User: An aspartate sits beside a patch of phenylalanines on the helices of a hemerythrin-like domain-containing protein from Bacteroidota. I have a nanobody designed against that site.

Target: MENQTYNIATLHKEIVEWKELVLLVRDEIAIFEHQLGELLSSPQEMDVMQFAQHFESQFIRHKEVSDELFHDLKIADHNLKVILERNPEMESVEGLDHEELRDRVQTYEKLFNELKGNYRHFLAAALS

Starting nanobody: EVQLVESGGGLVQAGGSLRLSCVASGITGDWHLVAWYRQPPGNERDWVATIFLDARKYADSVKGRFTVSRDNAKNTLYLQMNSLEPEDTATYYCWDVARKIWGQGTLVTVSS

Folding the sequences together gives this model.
């Protein structure tokens, strides 16, 4: 199905949920950065230090991706509101852009869960 | 009980290559954060390389010459050493970071 018709209330609900997901991911990254700062407040050997720095860089990069995605979600939400303002009785719209955004959010969540799992394994090993 | 056993050391001429192995036995959980260290004669142990999952980090003195890798099916960590220099002469040790376990070491001697 290349051109799907979407219920507008469903689209809005998904966009709100995706914005909330990005904010939650940002909050989790902040927690991980704090934990990593606590680890590095003590002297660490090079074997641990090199990977601690690796995760710091990955968190910075992932926050950048989070901010880009959140911005695009805000734009999508705004565009939907404009459509509703101009057509207040409209219940459905067509568009491939929402599917592409859904795929992007799903990939974003998958990549974050992988980073999170790798980080937790590292932290457990370093604190042992 | 977890044990780490290094092998593959020996005498090699400068410019040569060696491949070291570290076989882990008795692993009952994750074996993801593992490092190579070396101790030159009469000196302290120096960090060489660390592997964590698929990511690898190296000491500056060995970057571009040494490669660390892992065979999960065999619970074996490798160190491929190319372009060996006399300064690489040392006993090489495998180190499990989480479990705080050293191997017995394998001697590498690089002659001029």
């Amino acid at each position: 199905m290349e051109n799907q018709t979407y219920n507008i209330a469903t689209l809005h609900k998904e966009i709100v949920e995706w914005k909330e997901l990005v904010l939650l991911v940002r909050d989790e990254i902040a927690i991980f950065e704090h934990q990593l700062g606590e680890l590095l407040s003590s002297p660490q050997e090079m074997d641990v230090m090199q990977f601690a720095q690796h995760f710091e860089s990955q968190f910075i990069r992932h926050k950048e991706v989070s901010d880009e995605l959140f911005h695009d979600l805000k734009i999508a939400d705004h565009n939907l509101k404009v459509i509703l303002e101009r057509n207040p009785e409209m219940e459905s719209v067509e568009g491939l852009d929402h599917e592409e955004l859904r795929d992007r959010v799903q990939t974003y969540e998958k990549l974050f869960n992988e980073l999170k799992g790798n980080y937790r394994h590292f932290l457990a090993a370093a604190l042992s | 009980e977890v044990q780490l056993v290094e092998s593959g050391g020996g005498l090699v001429q400068a410019g040569g290559s060696l491949r070291l192995s570290c076989v882990a036995s008795g692993i009952t959980g994750d074996w993801h954060l593992v490092a190579w260290y070396r101790q030159p004669p009469g000196n302290e142990r120096d960090w060489v390389a660390t592997i964590f999952l698929d990511a690898r980090k190296y000491a500056d003195s060995v970057k571009g010459r040494f490669t660390v890798s892992r065979d999960n099916a065999k619970n074996t960590l490798y160190l491929q050493m190319n372009s060996l220099e006399p300064e690489d002469t040392a006993t090489y040790y495998c180190w499990d970071v989480a479990r705080k376990i050293w191997g017995q070491g394998t001697l590498v001697t690089v002659s001029s």

How do they meet?

Advisor: Every structure and binding outcome here is a computed prediction, not a measurement. Numbering runs sequentially along each chain, without an antibody scheme. The aspartate, target D47, takes hydrogen bonds from the nanobody's framework Y37 and CDR3 W95. CDR2 covers target F51, F55 and F122, while CDR1 and CDR3 reach target A125.

User: If L33M/V97N were adopted in the nanobody, would it be worth keeping?

Advisor: L33 in CDR1 lies against target F122 and A125, and V97 in CDR3 against target D47. No, predicted binding declines. The mutant has no reliable pose, so the cause is unclear.

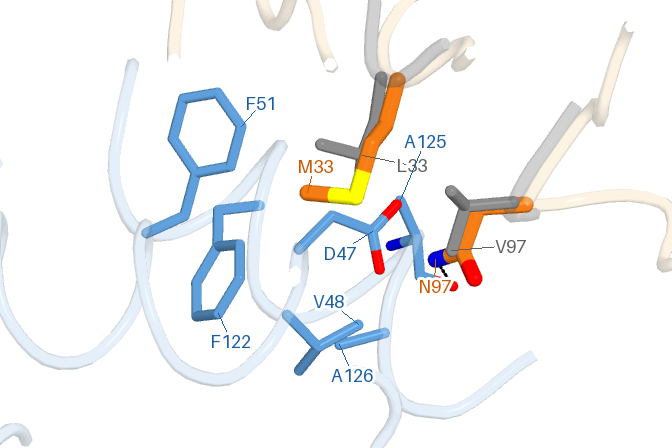
L33M/V97N near target D47, F122 and A125, with old side chains gray, new ones orange and target residues blue. Each close-up shows one of several predicted models, with close polar atoms joined by dashes; the text follows the consensus of the predictions, so the two can differ.

User: Should D30A/T50I/I51P be avoided?

Advisor: D30 in CDR1 grazes target H121. In CDR2, T50 rests on target D47 and F51, and I51 brushes target F51. Yes, predicted binding drops. The placement is uncertain, though proline may distort the CDR2 backbone.

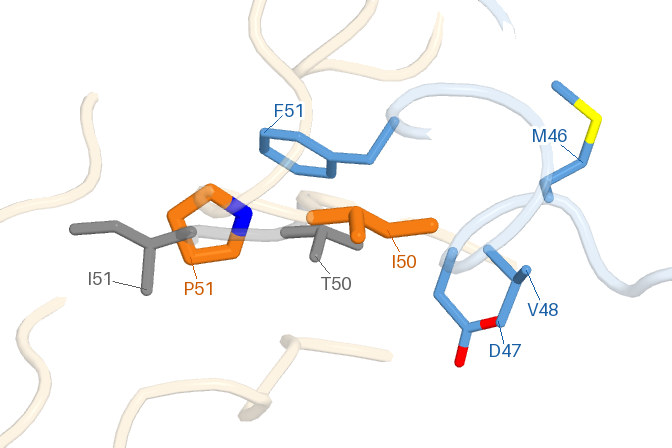
T50I/I51P laid onto the earlier design's pose, near target D47 and F51.

User: With K57Q, is binding tightened or loosened?

Advisor: K57 in CDR2 leans on target Q50 and F51. Seemingly neither, by the prediction. Glutamine's contacts are unresolved, but the lysine's charge appears dispensable. The starting design stays.

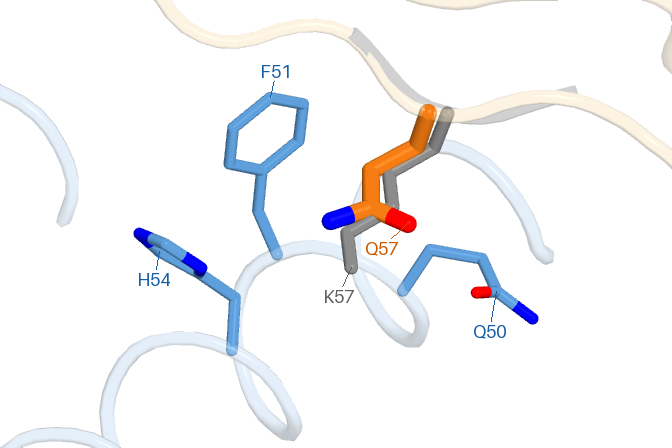
K57Q beside target Q50, F51 and H54.

User: Would you keep the D30S/L33K/I51P mutant or drop it?

Advisor: D30 and I51 only skim the target, while L33 meets target F122 and A125. Drop it; modelled binding suffers. No dependable pose emerges. A charge against that nonpolar surface could be costly, as could the proline.

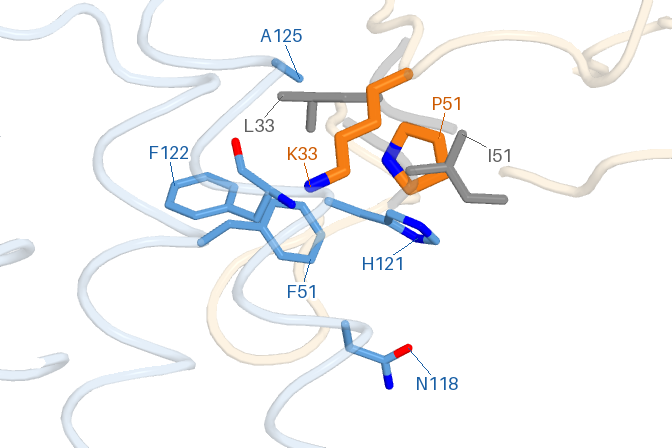
L33K/I51P overlaid on the earlier design's pose, near target F51, F122 and A125.

User: Would H32Y/L33M be worth adopting?

Advisor: H32 in CDR1 hardly reaches target H121, and L33 sits on target F122 and A125. Yes, predicted binding improves, making this the best design so far. Y32 lies against target H121 and hydrogen-bonds to its backbone, while M33 keeps leucine's contacts and adds target F51. Both longer side chains plausibly fill spare room, though their contributions cannot be separated.

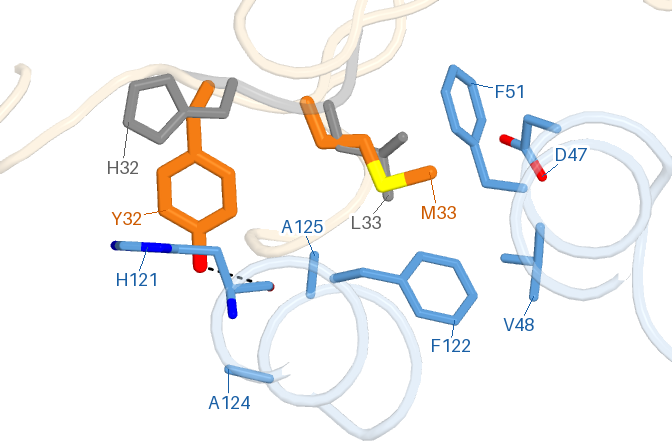
H32Y/L33M with target F51, H121, F122 and A125.

User: On that new background, should I avoid F52I/L53F?

Advisor: In CDR2, F52 contacts target F51, F55, N118, H121 and F122, and L53 touches target N118. Yes, predicted binding drops sharply. There is no trustworthy pose. Isoleucine branches right next to the backbone and may fit the aromatic patch poorly, or the ring at 53 may crowd it.

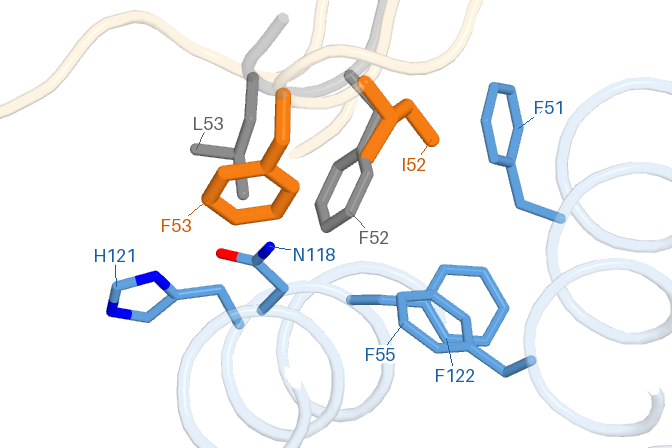
F52I/L53F near target F51, F55, N118 and F122.

User: Does Y32S/T50L tighten or loosen binding?

Advisor: Y32 holds target H121, and T50 touches target D47 and F51. Binding looks much looser in the prediction, with no settled pose. Serine is probably too short to replace tyrosine, and leucine may be too bulky beside the aspartate.

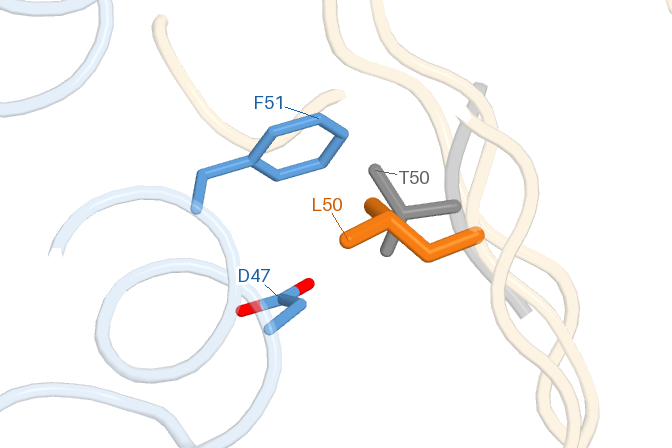
T50L beside target D47 and F51.

User: Keep or drop F52I/A55S?

Advisor: F52 fills the aromatic patch, and A55 in CDR2 rests on target F51. Drop it; computed binding suffers badly. The geometry is uncertain. Isoleucine at 52 comes under suspicion again, but serine also puts a polar group beside a hydrophobic ring.

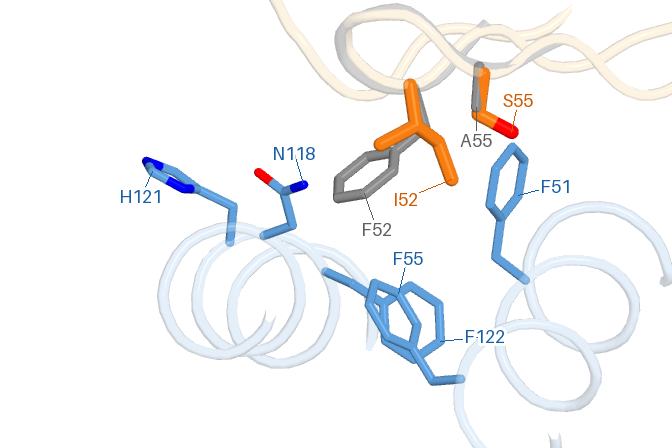
F52I/A55S placed on the earlier design's pose, near target F51, F55 and F122.

User: If I adopted Y32N/R56L/K57W, would it be worth keeping?

Advisor: Y32 bonds to the backbone of target H121, R56 in CDR2 grazes target F51, and K57 meets target Q50 and F51. No, predicted binding declines steeply. Without a credible pose, losing tyrosine's reach and adding tryptophan's bulk are both possible causes.

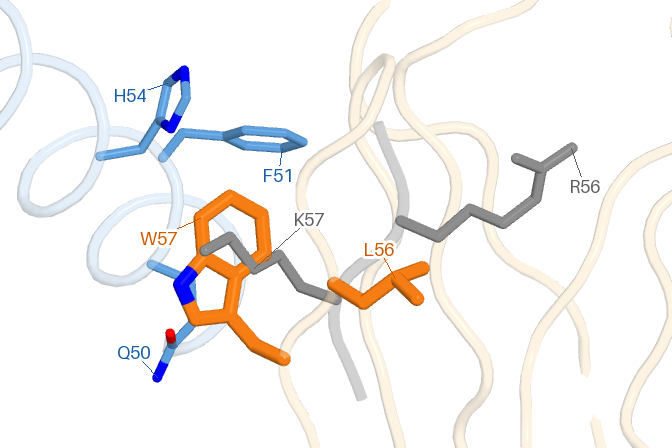
R56L/K57W near target Q50, F51 and H54.

User: Is F52T/V97I/A98R one to avoid?

Advisor: F52 covers the target's phenylalanines. In CDR3, V97 now only skirts target D47, V48, A125 and S128, while A98 touches target A125 and bonds through its backbone to target S128. Yes, expected binding falls a long way. The pose is unresolved, but small, polar threonine would likely leave the aromatic patch poorly covered.

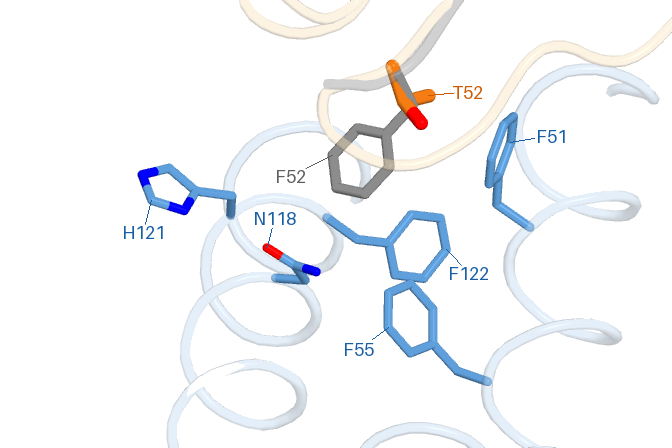
F52T superimposed on the earlier design's pose, among target F51, F55 and F122.

User: With A98L, is binding tightened or loosened?

Advisor: A98 sets its methyl against target A125 and has that backbone bond to target S128. Tightened, going by the prediction, so this becomes the best design so far. L98 preserves both contacts, and the nanobody's K100 gains a hydrogen bond to the backbone of target A125. Leucine probably covers more nonpolar surface and may help seat CDR3 at the helix end.

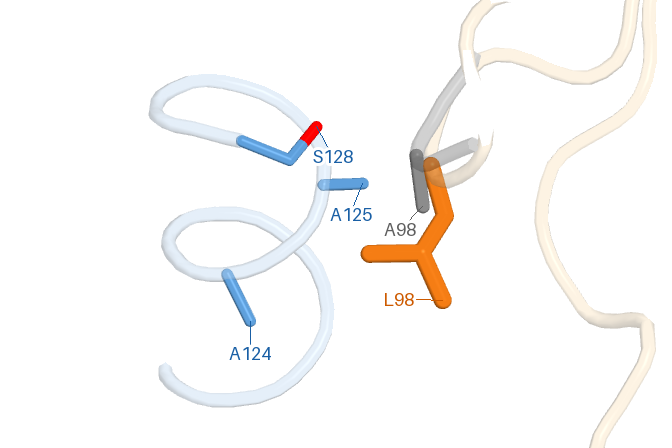
A98L next to target A124, A125 and S128.

User: Would you keep or drop F52Y/V97T/L98R?

Advisor: F52 contacts target F51, F55, H121 and F122, V97 touches target D47 and A125, and L98 meets target A125 and S128. Drop it; predicted binding suffers greatly. No firm pose results. All three substitutions add polarity, which may be costly to bury.

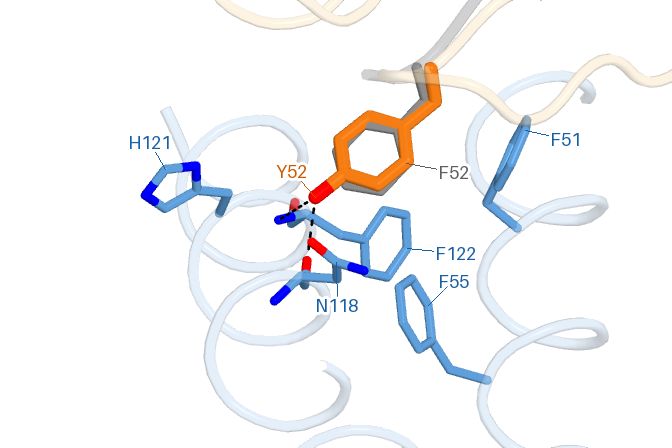
F52Y among target F51, F55, H121 and F122.

User: Would V97I alone be worth adopting?

Advisor: V97 sits against target D47 and A125. No, modelled binding declines sharply. I97 touches the same residues, but the nanobody's T50 loses contact with target D47, and K100 loses its bond to target A125. One extra carbon seems enough to shift the neighbors, suggesting little spare room.

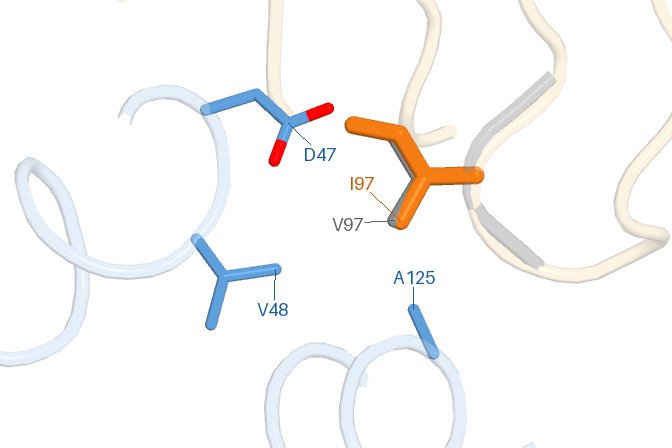
V97I near target D47, V48 and A125.

User: Should F52L/A55L/K57Q be avoided?

Advisor: F52 occupies the aromatic patch, A55 touches target F51, and K57 touches target Q50 and F51. No, it boosts predicted binding and becomes the best design so far. L52 and Q57 retain the old contacts, L55 adds target N118, and L53 reaches target H121. M33 lets go of target F51, and V97 eases off target D47. K57Q was neutral alone, so the leucines are the likelier cause, perhaps by spreading hydrophobic bulk more evenly across the patch.

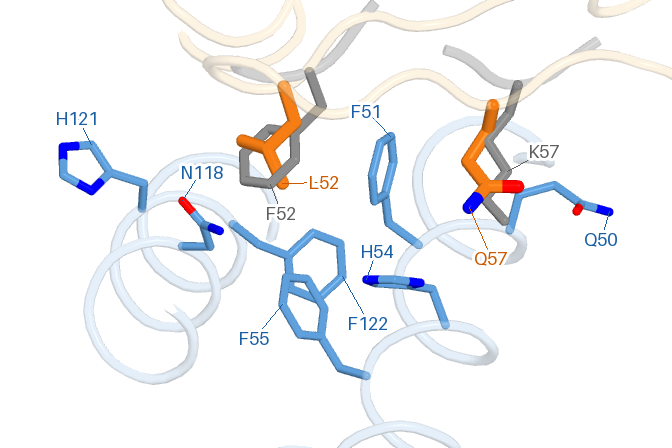
F52L/K57Q with target Q50, F51, F55, H121 and F122.

User: Does Y32Q/L52Q/V97Y tighten or loosen it?

Advisor: Y32 engages target H121 and A125, L52 contacts target F51, F55, H121 and F122, and V97 lightly brushes the area around target D47. Predicted binding is much looser. Q32 scarcely reaches target H121. Q52 bonds to the backbone of target N118 but gives up target F55 and H121. Y97 bonds to target D47, while W95 loses its bond there and Y37 its packing. The new hydrogen bonds apparently fail to repay what is lost.

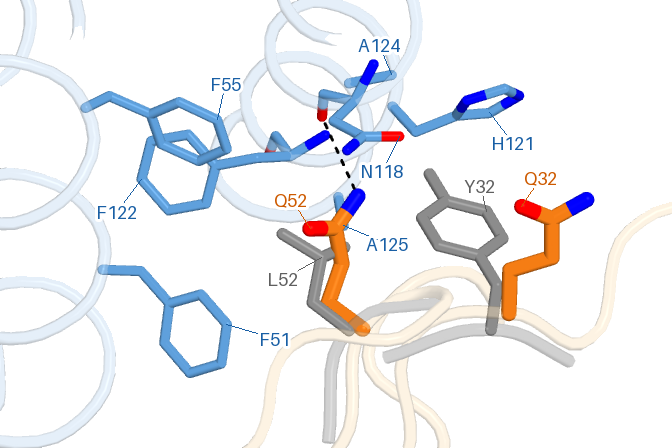
Y32Q/L52Q near target F51, N118, H121 and F122.

User: Keep or drop A35H/L55M?

Advisor: A35 in CDR1 just grazes target D47, and L55 lies on target F51 and N118. Drop it; computed binding suffers heavily. The placement is unreliable. Histidine may crowd the groups around the aspartate, or methionine may fit less snugly than leucine.

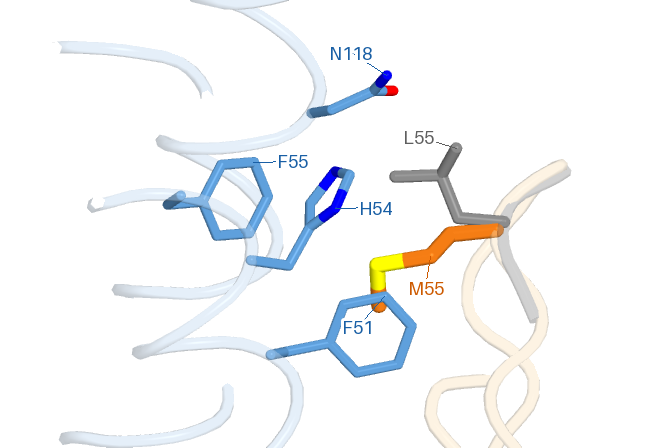
L55M laid onto the earlier design's pose, near target F51, H54 and N118.

User: If T50Y/Q57V were adopted, would it be worth keeping?

Advisor: T50 contacts target D47 and F51, and Q57 contacts target Q50 and F51. No, predicted binding declines severely, with no clear pose. Tyrosine may overfill threonine's space, and valine lacks glutamine's reach.

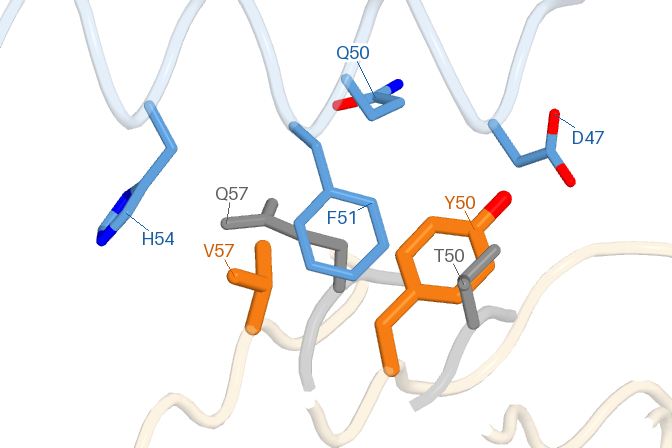
T50Y/Q57V near target D47, Q50 and F51.

User: Should I avoid Y32L/Q57S/W95R?

Advisor: Y32 bonds to the backbone of target H121, Q57 lies along target Q50 and F51, and W95 bonds to target D47. Yes, expected binding drops steeply. The pose is in doubt. Leucine cannot make tyrosine's hydrogen bond, and arginine, though opposite in charge to the aspartate, may not fit where tryptophan does.

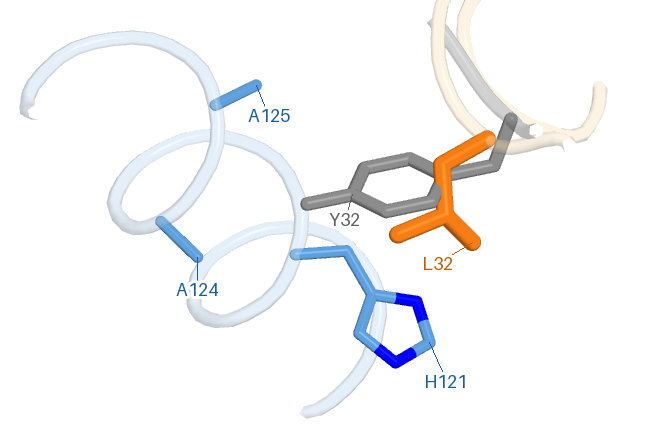
Y32L beside target H121, A124 and A125.

User: With T50K/L52F, is binding tightened or loosened?

Advisor: T50 rests on target D47 and F51, and L52 sits among the target's phenylalanines. Greatly loosened, according to the prediction, and no convincing pose appears. Phenylalanine served at 52 earlier, which points to lysine's length or charge, although the ring could now crowd L55.

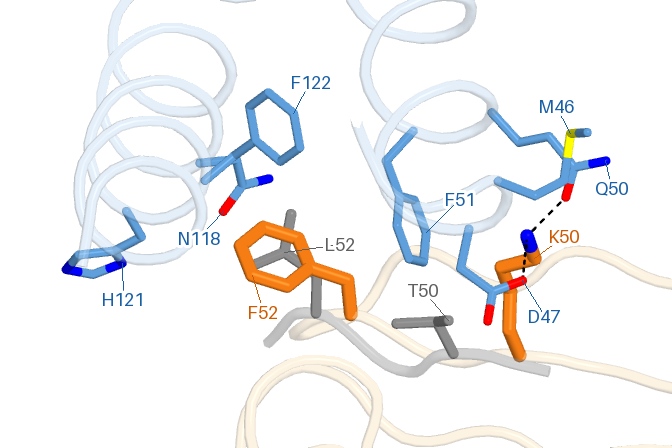
T50K/L52F near target D47, F51 and F122.

User: Which design is best overall, and what does this target want?

Advisor: The best carries H32Y/L33M/F52L/A55L/K57Q/A98L. It has a confidently modelled interface and is predicted to bind far better than the start.

Final nanobody: EVQLVESGGGLVQAGGSLRLSCVASGITGDWYMVAWYRQPPGNERDWVATILLDLRQYADSVKGRFTVSRDNAKNTLYLQMNSLEPEDTATYYCWDVLRKIWGQGTLVTVSS

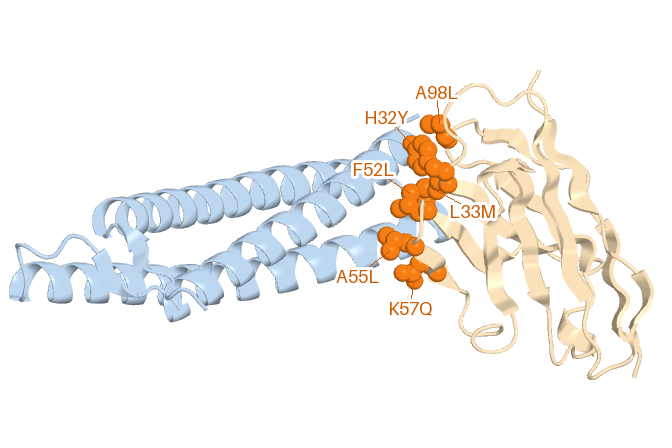
The final complex, with the target pale blue, the nanobody pale orange and side chains that differ from the start as orange spheres.

The predictions favor hydrophobic cover over target F51, F55 and F122, supplied by leucines at nanobody positions 52 and 55 and methionine at 33. Around that core, they favor tyrosine at 32 to reach the backbone of target H121, and leucine at 98 against target A125, with K100 bonding nearby. Position 57 accepts lysine or glutamine.

At target D47, they favor keeping the nanobody's hydrogen-bond donors Y37 and W95, the packing of W47, and compact T50 and V97. Even isoleucine at 97 is disfavored. Other things to avoid are less certain, because they only appear in combined substitutions: larger side chains at 35 or 50, proline at 51, polar side chains or isoleucine at 52, shorter ones at 32, and new positive charges at 33, 50, 95 or 98.